The target is a bacterial NlpC/P60 domain-containing protein: MKIKLDDLIGLPFIDGGRDPAVGFDCWGLSSEVFRRYGIELPDYKISCEDASRISNQIDAQKPYWQKCEGEIPVPALVVIRFAVYCDHTGVYIGQGRFIHTRKEVGVNIDRMDHPAWAKRIEGFYVPGVTRQ

Our starting antibody Fv, numbered sequentially along each chain: VH: QVQLVQSGAEVKKPGASVKVSCKASGYTFTRYNINWMRQAPGQGLEWMGWINPSTGMLKYADKFQGRVTFTLDTSISTAYMELSRLRSDDTAVYYCAREPKETLSLDYWGQGTLVTVSS VL: DVVMTQSPLSLPVTLGQPASISCRSSQSLFNPIFGTLLHWYLQKPGQSPQLLIYKVSNRFSGVPDRFSGSGSGTDFTLKISRVEAEDVGVYYCMQSYSTQDTFGQGTKLEIK

The two are predicted to dock like this:
Amino acid sequence: MKIKLDDLIGLPFIDGGRDPAVGFDCWGLSSEVFRRYGIELPDYKISCEDASRISNQIDAQKPYWQKCEGEIPVPALVVIRFAVYCDHTGVYIGQGRFIHTRKEVGVNIDRMDHPAWAKRIEGFYVPGVTRQ
Amino acid sequence: QVQLVQSGAEVKKPGASVKVSCKASGYTFTRYNINWMRQAPGQGLEWMGWINPSTGMLKYADKFQGRVTFTLDTSISTAYMELSRLRSDDTAVYYCAREPKETLSLDYWGQGTLVTVSS
Amino acid sequence: DVVMTQSPLSLPVTLGQPASISCRSSQSLFNPIFGTLLHWYLQKPGQSPQLLIYKVSNRFSGVPDRFSGSGSGTDFTLKISRVEAEDVGVYYCMQSYSTQDTFGQGTKLEIK
Repeated sequence: MKIKLDDLIGLPFIDGGRDPAVGFDCWGLSSEVFRRYGIELPDYKISCEDASRISNQIDAQKPYWQKCEGEIPVPALVVIRFAVYCDHTGVYIGQGRFIHTRKEVGVNIDRMDHPAWAKRIEGFYVPGVTRQ
Repeated sequence: QVQLVQSGAEVKKPGASVKVSCKASGYTFTRYNINWMRQAPGQGLEWMGWINPSTGMLKYADKFQGRVTFTLDTSISTAYMELSRLRSDDTAVYYCAREPKETLSLDYWGQGTLVTVSS
Repeated sequence: DVVMTQSPLSLPVTLGQPASISCRSSQSLFNPIFGTLLHWYLQKPGQSPQLLIYKVSNRFSGVPDRFSGSGSGTDFTLKISRVEAEDVGVYYCMQSYSTQDTFGQGTKLEIK
């Protein structure tokens, strides 16, 4: 059975958004996509407008997050550096594509090898260990 | 303190290969890209490509596609550039430089490695 | 490829006088997410290049405030308000907007 994501395309960016009926921020969208693949992610309760970097949060949550070496599984978290103090997340969905959301754009699909994104990818991550 | 320390000068014959190392210190190696440039004597700077140490993704300048290879050893914070089938016009100083993903500028440069190709 | 054209290629200047270097790109360097990806470097005699200005107008750490950058789209300028002896060298503009990064030809600044 193929995972359906079409209904997410075009949903607005909502800071702190976690509801597919309303919209998402970058973490909210990533969590929803993973949930559709049968994987529950922790809710870090982080706003994209806060000063914390998402890559620092992933480092703090080791060993839960495993950085991908080599082939990228589906789904995988994509971490992209936007600014010195702001990282961005999306989800790798196969075939060189990732789904993400941004303020002026909402939810859309982009290619990871496009020059706008390729240089800025911090890494790809999957859940490796479930905390008890 | 950010530093990029490159391997020493090399003298090569046409048809050989050269591998230049670039050892980084003073920062988290995987958080920044590495670019390679060269400069022939009396000439301007020429971009050779970039590598992202966090993902292994890379791009070669079209001119060098098929002759250049970038590799990494992240355990020692080191990038490598190998140029094969050397010609006399490959004589140049080769540079590595660090690239913040946020700006895509080249903020710190290695000291350069002179590669001389002569018959 | 994006062609970066600098002028002048040779710039003799009297100490204490202003200097201005032009860089023109064959296409816009504006990225709507990351801004305008045009940078300036100085290579002093016998040294590696060093970053002066990133993203058109941002001075890199430790760069004196006599250096400033401006421009937009395809036309960019590096200015030195008062040239000092340590400013001698070759100035390069560089774009990192395209899939193929490119440098200008360089502008050699010399003291008359």

Every structure and outcome here is a model's prediction, plausible but untested by experiment.

## Heavy-chain E102Y

We begin with heavy-chain E102Y, and predicted affinity decreases. In CDR-H3, the glutamate lies against the target's Arg81, Ala83 and Val84 and forms a salt bridge with the arginine. The model cannot place the mutant reliably, but losing that charge pair is a likely cost. The start remains our working design.

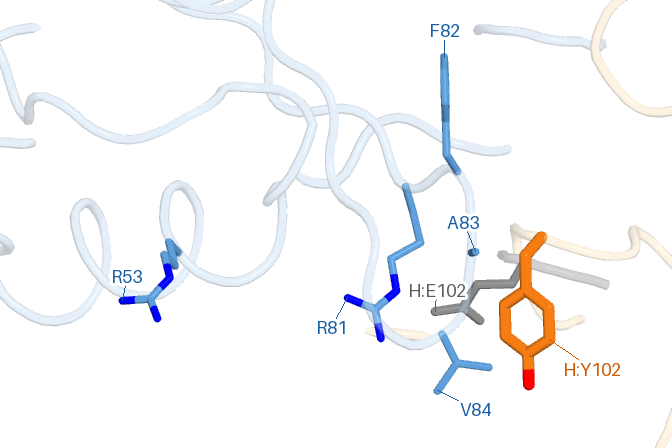
Heavy-chain E102Y near target Arg81, Ala83 and Val84, with the old side chain gray, the new one orange and target residues blue. Only one of the repeated predictions is pictured each time, with dashes for its possible hydrogen bonds; the description keeps to bonds found in a majority of the models.

## Heavy-chain T55M

Heavy-chain T55M is predicted to bind more weakly. This CDR-H2 threonine rests against the target's Ile121 and Phe124. Methionine may be too long for the space, though without a dependable structure that is a guess. We keep threonine.

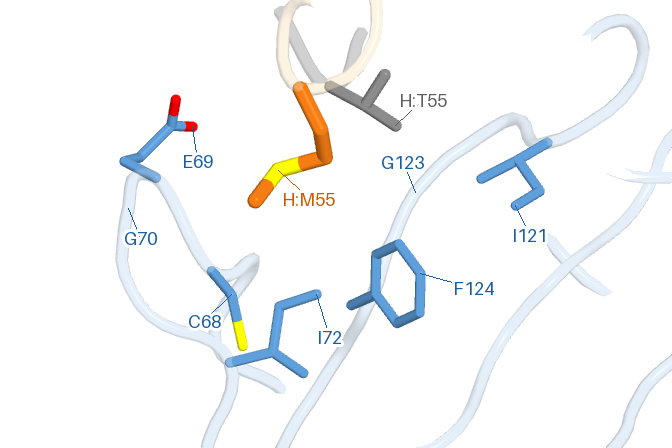
Heavy-chain T55M beside target Ile121, Gly123 and Phe124.

## Heavy-chain K101G + light-chain T99A

With heavy-chain K101G + light-chain T99A, predicted binding is reduced. Heavy-chain Lys101 runs alongside the target's Arg81, Lys119 and Arg120 and hydrogen-bonds to its Ile121 backbone, while light-chain Thr99 touches target Pro115. Both swaps trim away contacting atoms, but the mutant's position is uncertain and we cannot divide the blame. Neither is kept.

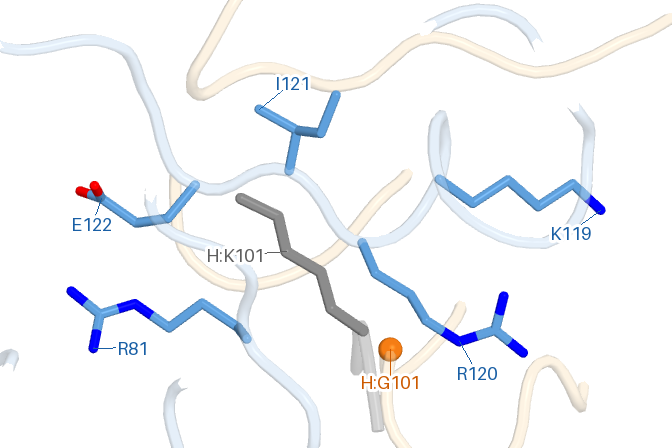
Heavy-chain K101G with target Arg81 and Lys119 through Glu122.

## Light-chain I33T

Now to CDR-L1, where light-chain I33T improves predicted binding. Isoleucine leans on the target's Arg102 and Trp117, whereas threonine hydrogen-bonds to that arginine, so a small polar group seems the better partner. Elsewhere, light-chain Phe34 reaches target Trp117, heavy-chain Met57 meets target Phe124, and heavy-chain Ser54 bonds to the backbone of target Ile121. This becomes the working design.

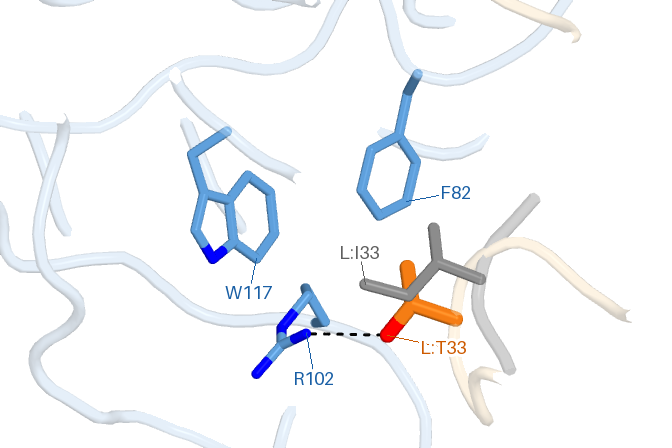
Light-chain I33T among target Phe82, Arg102 and Trp117.

## Light-chain N31F

Light-chain N31F, in the same loop, is predicted to bind more tightly. Asparagine only grazes the target's Ala116. Phenylalanine settles against both Ala116 and Trp117 on a target helix, and its broad ring probably helps by covering that nonpolar surface. We carry it forward.

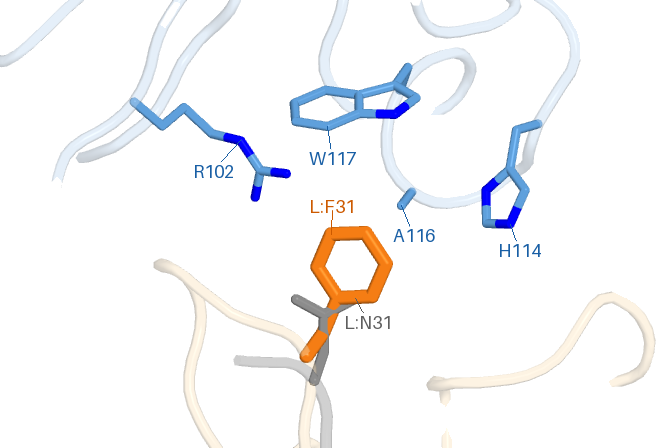
Light-chain N31F facing target His114, Ala116 and Trp117.

## Light-chain P32Q

Next door, light-chain P32Q leaves predicted binding essentially unchanged. The backbone hydrogen bond to target Arg102 survives, and glutamine adds a bond to target Glu104. Why no gain? Perhaps the new bond only repays the cost of shedding water and holding a flexible side chain still. Proline stays.

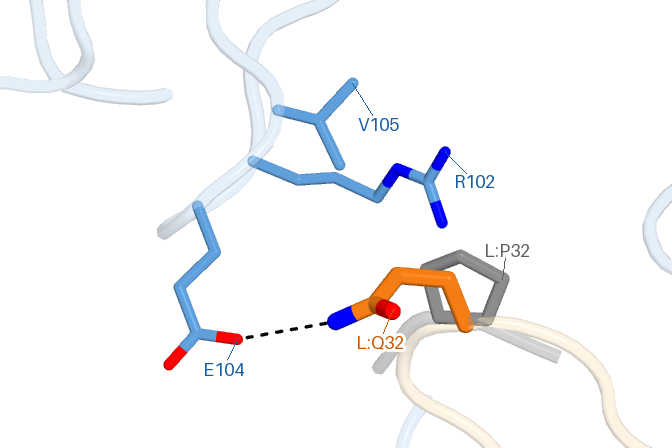
Light-chain P32Q near target Arg102, Glu104 and Val105.

## Light-chain P32W

Try light-chain P32W instead, and predicted affinity decreases sharply. Tryptophan presses against the target's Arg102 and Val105, but the backbone bond to that arginine disappears, and heavy-chain Met57 loses target Phe124. Since glutamine is tolerated, the likely trouble is a bulky ring displacing the loop. We set it aside.

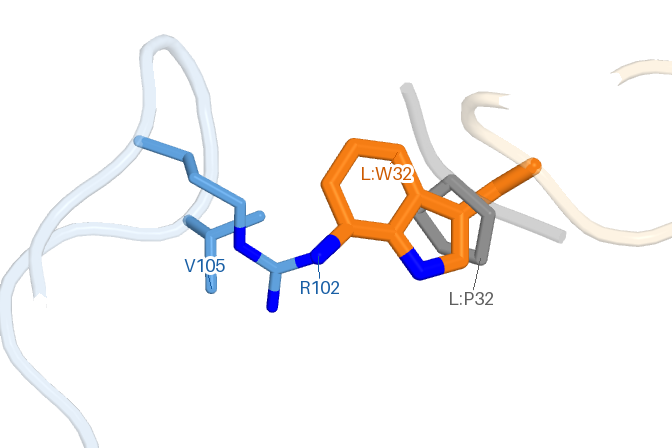
Light-chain P32W beside target Arg102 and Val105.

## Light-chain F31H

Light-chain F31H is expected to be a much weaker binder. Histidine keeps the contact with target Ala116 but gives up target Trp117, while light-chain Phe34 now also touches the alanine. A smaller, more polar ring apparently covers this patch poorly, so we retain phenylalanine.

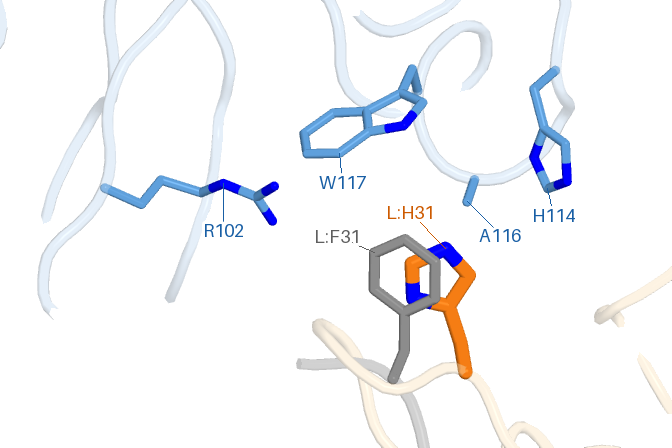
Light-chain F31H with target His114, Ala116 and Trp117.

## Heavy-chain N33L

Over in CDR-H1, heavy-chain N33L reduces predicted binding. Asparagine hydrogen-bonds to the backbone of target Lys119. Leucine is similar in size and still touches that residue, but its side chain cannot make the bond, which probably explains the loss. The working design stands.

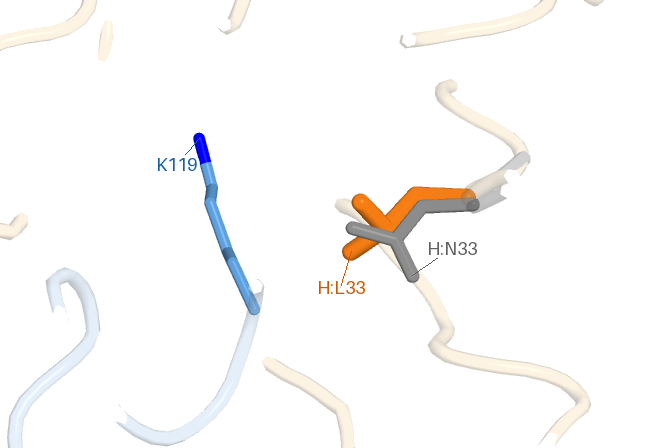
Heavy-chain N33L next to target Lys119.

## Heavy-chain L104E + light-chain P32W

By the model, heavy-chain L104E + light-chain P32W is far less likely to bind. In the working design, the leucine lies along target Lys119 and Arg120, and the proline's backbone bonds to target Arg102. No trustworthy arrangement emerges for the mutant. The tryptophan does badly even alone, so we cannot tell what glutamate contributes, and we keep neither.

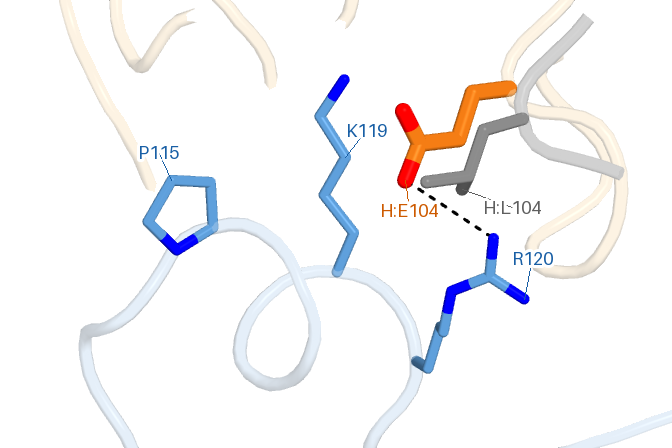
Heavy-chain L104E near target Pro115, Lys119 and Arg120.

## Heavy-chain N33D

Heavy-chain N33D is predicted to bind much more weakly. Aspartate touches target Lys119 but loses the bond to its backbone. Heavy-chain Lys101 shifts its hydrogen bond from the backbone of target Ile121 to that of target Lys119 and loses a salt bridge with target Glu122. Heavy-chain Met57 also parts from target Phe124.

Like leucine, aspartate lacks a side-chain hydrogen-bond donor, and its charge may further disturb its neighbors. Asparagine stays.

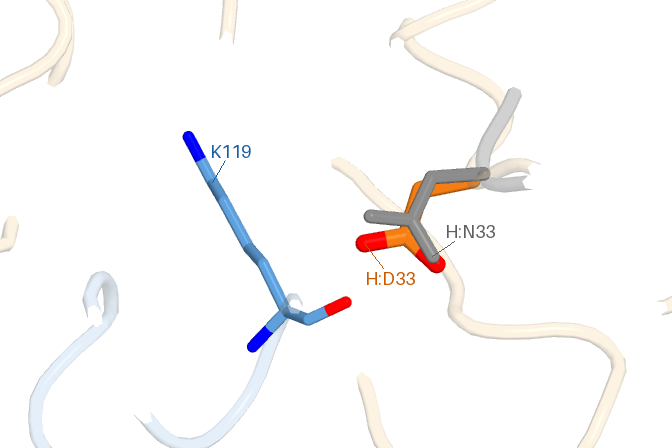
Heavy-chain N33D alongside target Lys119.

## Light-chain F31V

Predicted affinity decreases with light-chain F31V. Where phenylalanine covers target Ala116 and Trp117, valine merely brushes the alanine. It is nonpolar but seems too short to span the gap, so we hold on to the ring.

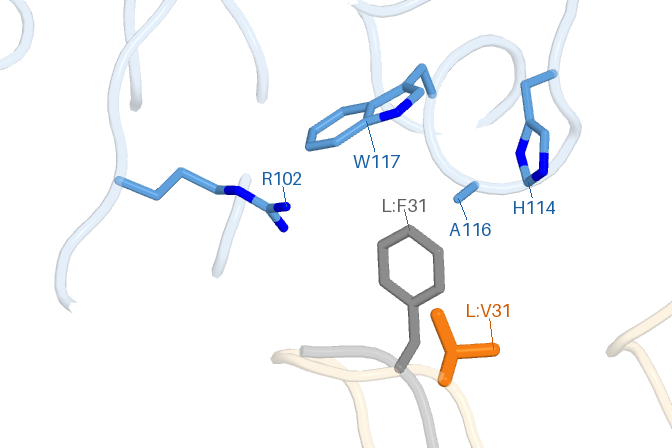
Light-chain F31V opposite target His114, Ala116 and Trp117.

## Heavy-chain P53V + E99Q

Heavy-chain P53V + E99Q is expected to be a stronger binder. Heavy-chain position 53 makes no lasting target contact as either proline or valine. Heavy-chain Glu99 has a salt bridge with target Lys119, while glutamine hardly meets that lysine, which now bonds to the backbone of light-chain Ser96.

These contacts do not clearly explain the gain. Replacing proline might relax CDR-H2, or the lysine might sit better, but neither swap is tested alone. Both enter the working design.

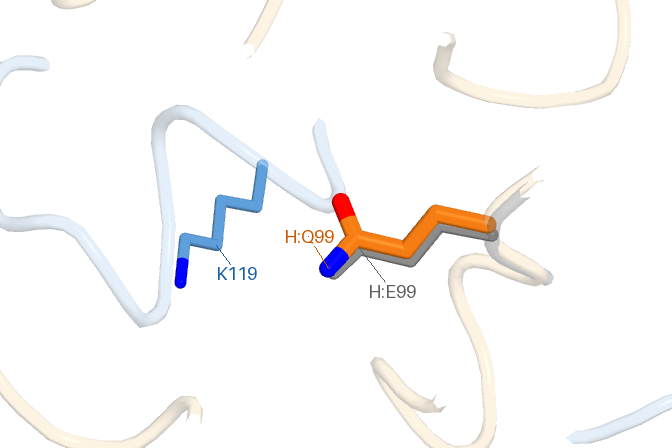
Heavy-chain E99Q beside target Lys119.

## Heavy-chain W50P

For heavy-chain W50P, predicted binding is reduced. Tryptophan lies across target Ala118 and Lys119, and proline scarcely reaches the lysine. The bond from light-chain Ser96 to that lysine goes too, as does the packing of heavy-chain Glu102 against target Arg81. The large ring probably supports the surrounding interface, and we keep it.

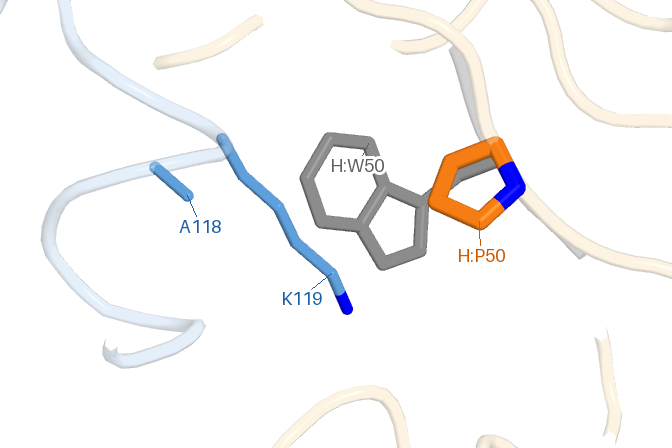
Heavy-chain W50P with target Ala118 and Lys119.

## Heavy-chain N52F + S54D

Heavy-chain N52F + S54D is predicted to bind far more weakly. The asparagine hydrogen-bonds to the target backbone at Ala118 and Ile121. The serine does so at Ile121 and Glu122, while its own backbone bonds to target Lys67.

The mutant's placement is unreliable, but phenylalanine could crowd this network and aspartate could repel target Glu122. We cannot separate the effects, and both swaps are dropped.

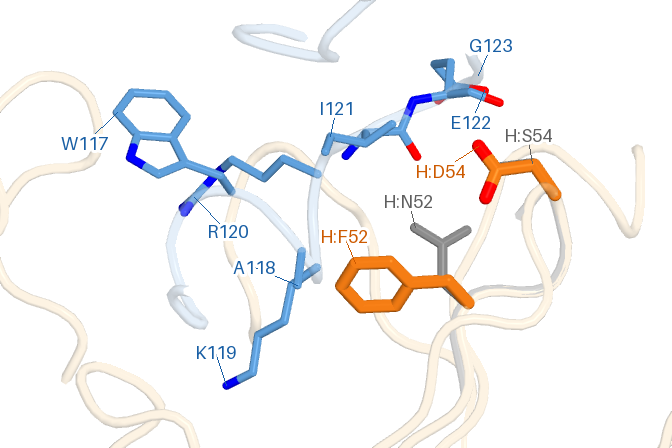
Heavy-chain N52F + S54D, laid onto the earlier design's pose, with target Trp117 through Gly123.

## Light-chain F31I

With light-chain F31I, we expect a weaker binder. In the current working design, phenylalanine contacts target His114, Ala116 and Trp117, whereas isoleucine only skims the alanine. As with valine, a branched nonpolar side chain seems to lack the ring's reach. Phenylalanine remains.

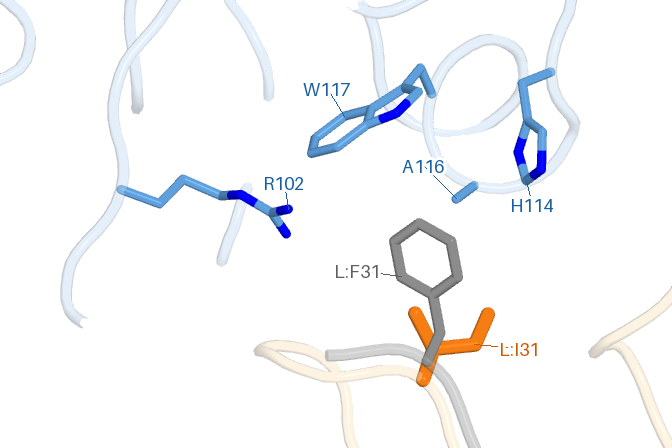
Light-chain F31I near target His114, Ala116 and Trp117.

## What this target wants

Our best design carries heavy-chain P53V + E99Q and light-chain N31F + I33T. It is predicted to bind far more tightly than the start, and the model is confident in its interface.

Here is its sequence: VH: QVQLVQSGAEVKKPGASVKVSCKASGYTFTRYNINWMRQAPGQGLEWMGWINVSTGMLKYADKFQGRVTFTLDTSISTAYMELSRLRSDDTAVYYCARQPKETLSLDYWGQGTLVTVSS VL: DVVMTQSPLSLPVTLGQPASISCRSSQSLFFPTFGTLLHWYLQKPGQSPQLLIYKVSNRFSGVPDRFSGSGSGTDFTLKISRVEAEDVGVYYCMQSYSTQDTFGQGTKLEIK

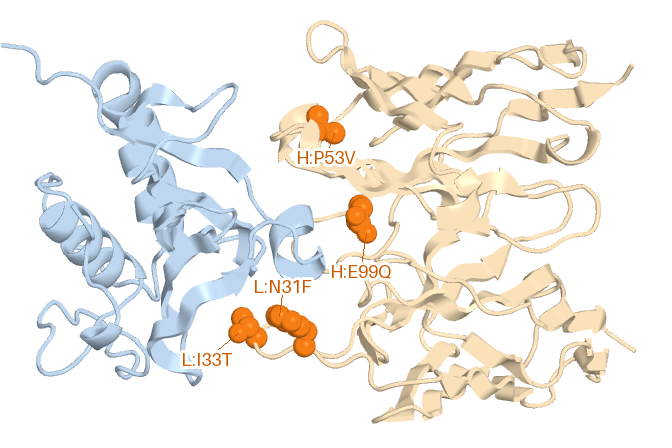
The whole final complex, with the target pale blue, the binder pale orange and side chains that differ from the start as orange spheres.

So what do the predictions favor? On the light chain, they favor a broad, nonpolar ring at position 31 against target Ala116 and Trp117, where phenylalanine outdoes asparagine, histidine, valine and isoleucine. They also favor hydrogen bonds to target Arg102, from a small polar residue at light-chain position 33 and from the backbone at light-chain position 32, which accepts proline or glutamine.

On the heavy chain, they favor polar side chains that bond to the target backbone from Ala118 to Glu122. The clearest case is heavy-chain Asn33, while the evidence for heavy-chain Asn52, Ser54 and Lys101 comes from paired swaps. Around these, the heavy chain does best with a large ring at 50, compact threonine at 55 and a negative charge at 102 facing target Arg81. Heavy-chain Val53 and Gln99 are supported only as a pair.

The predictions argue against tryptophan's bulk at light-chain position 32, against shrinking the rings that cover the target's helical stretch, and against trading a hydrogen bond to the target backbone for simple contact or a seemingly attractive charge.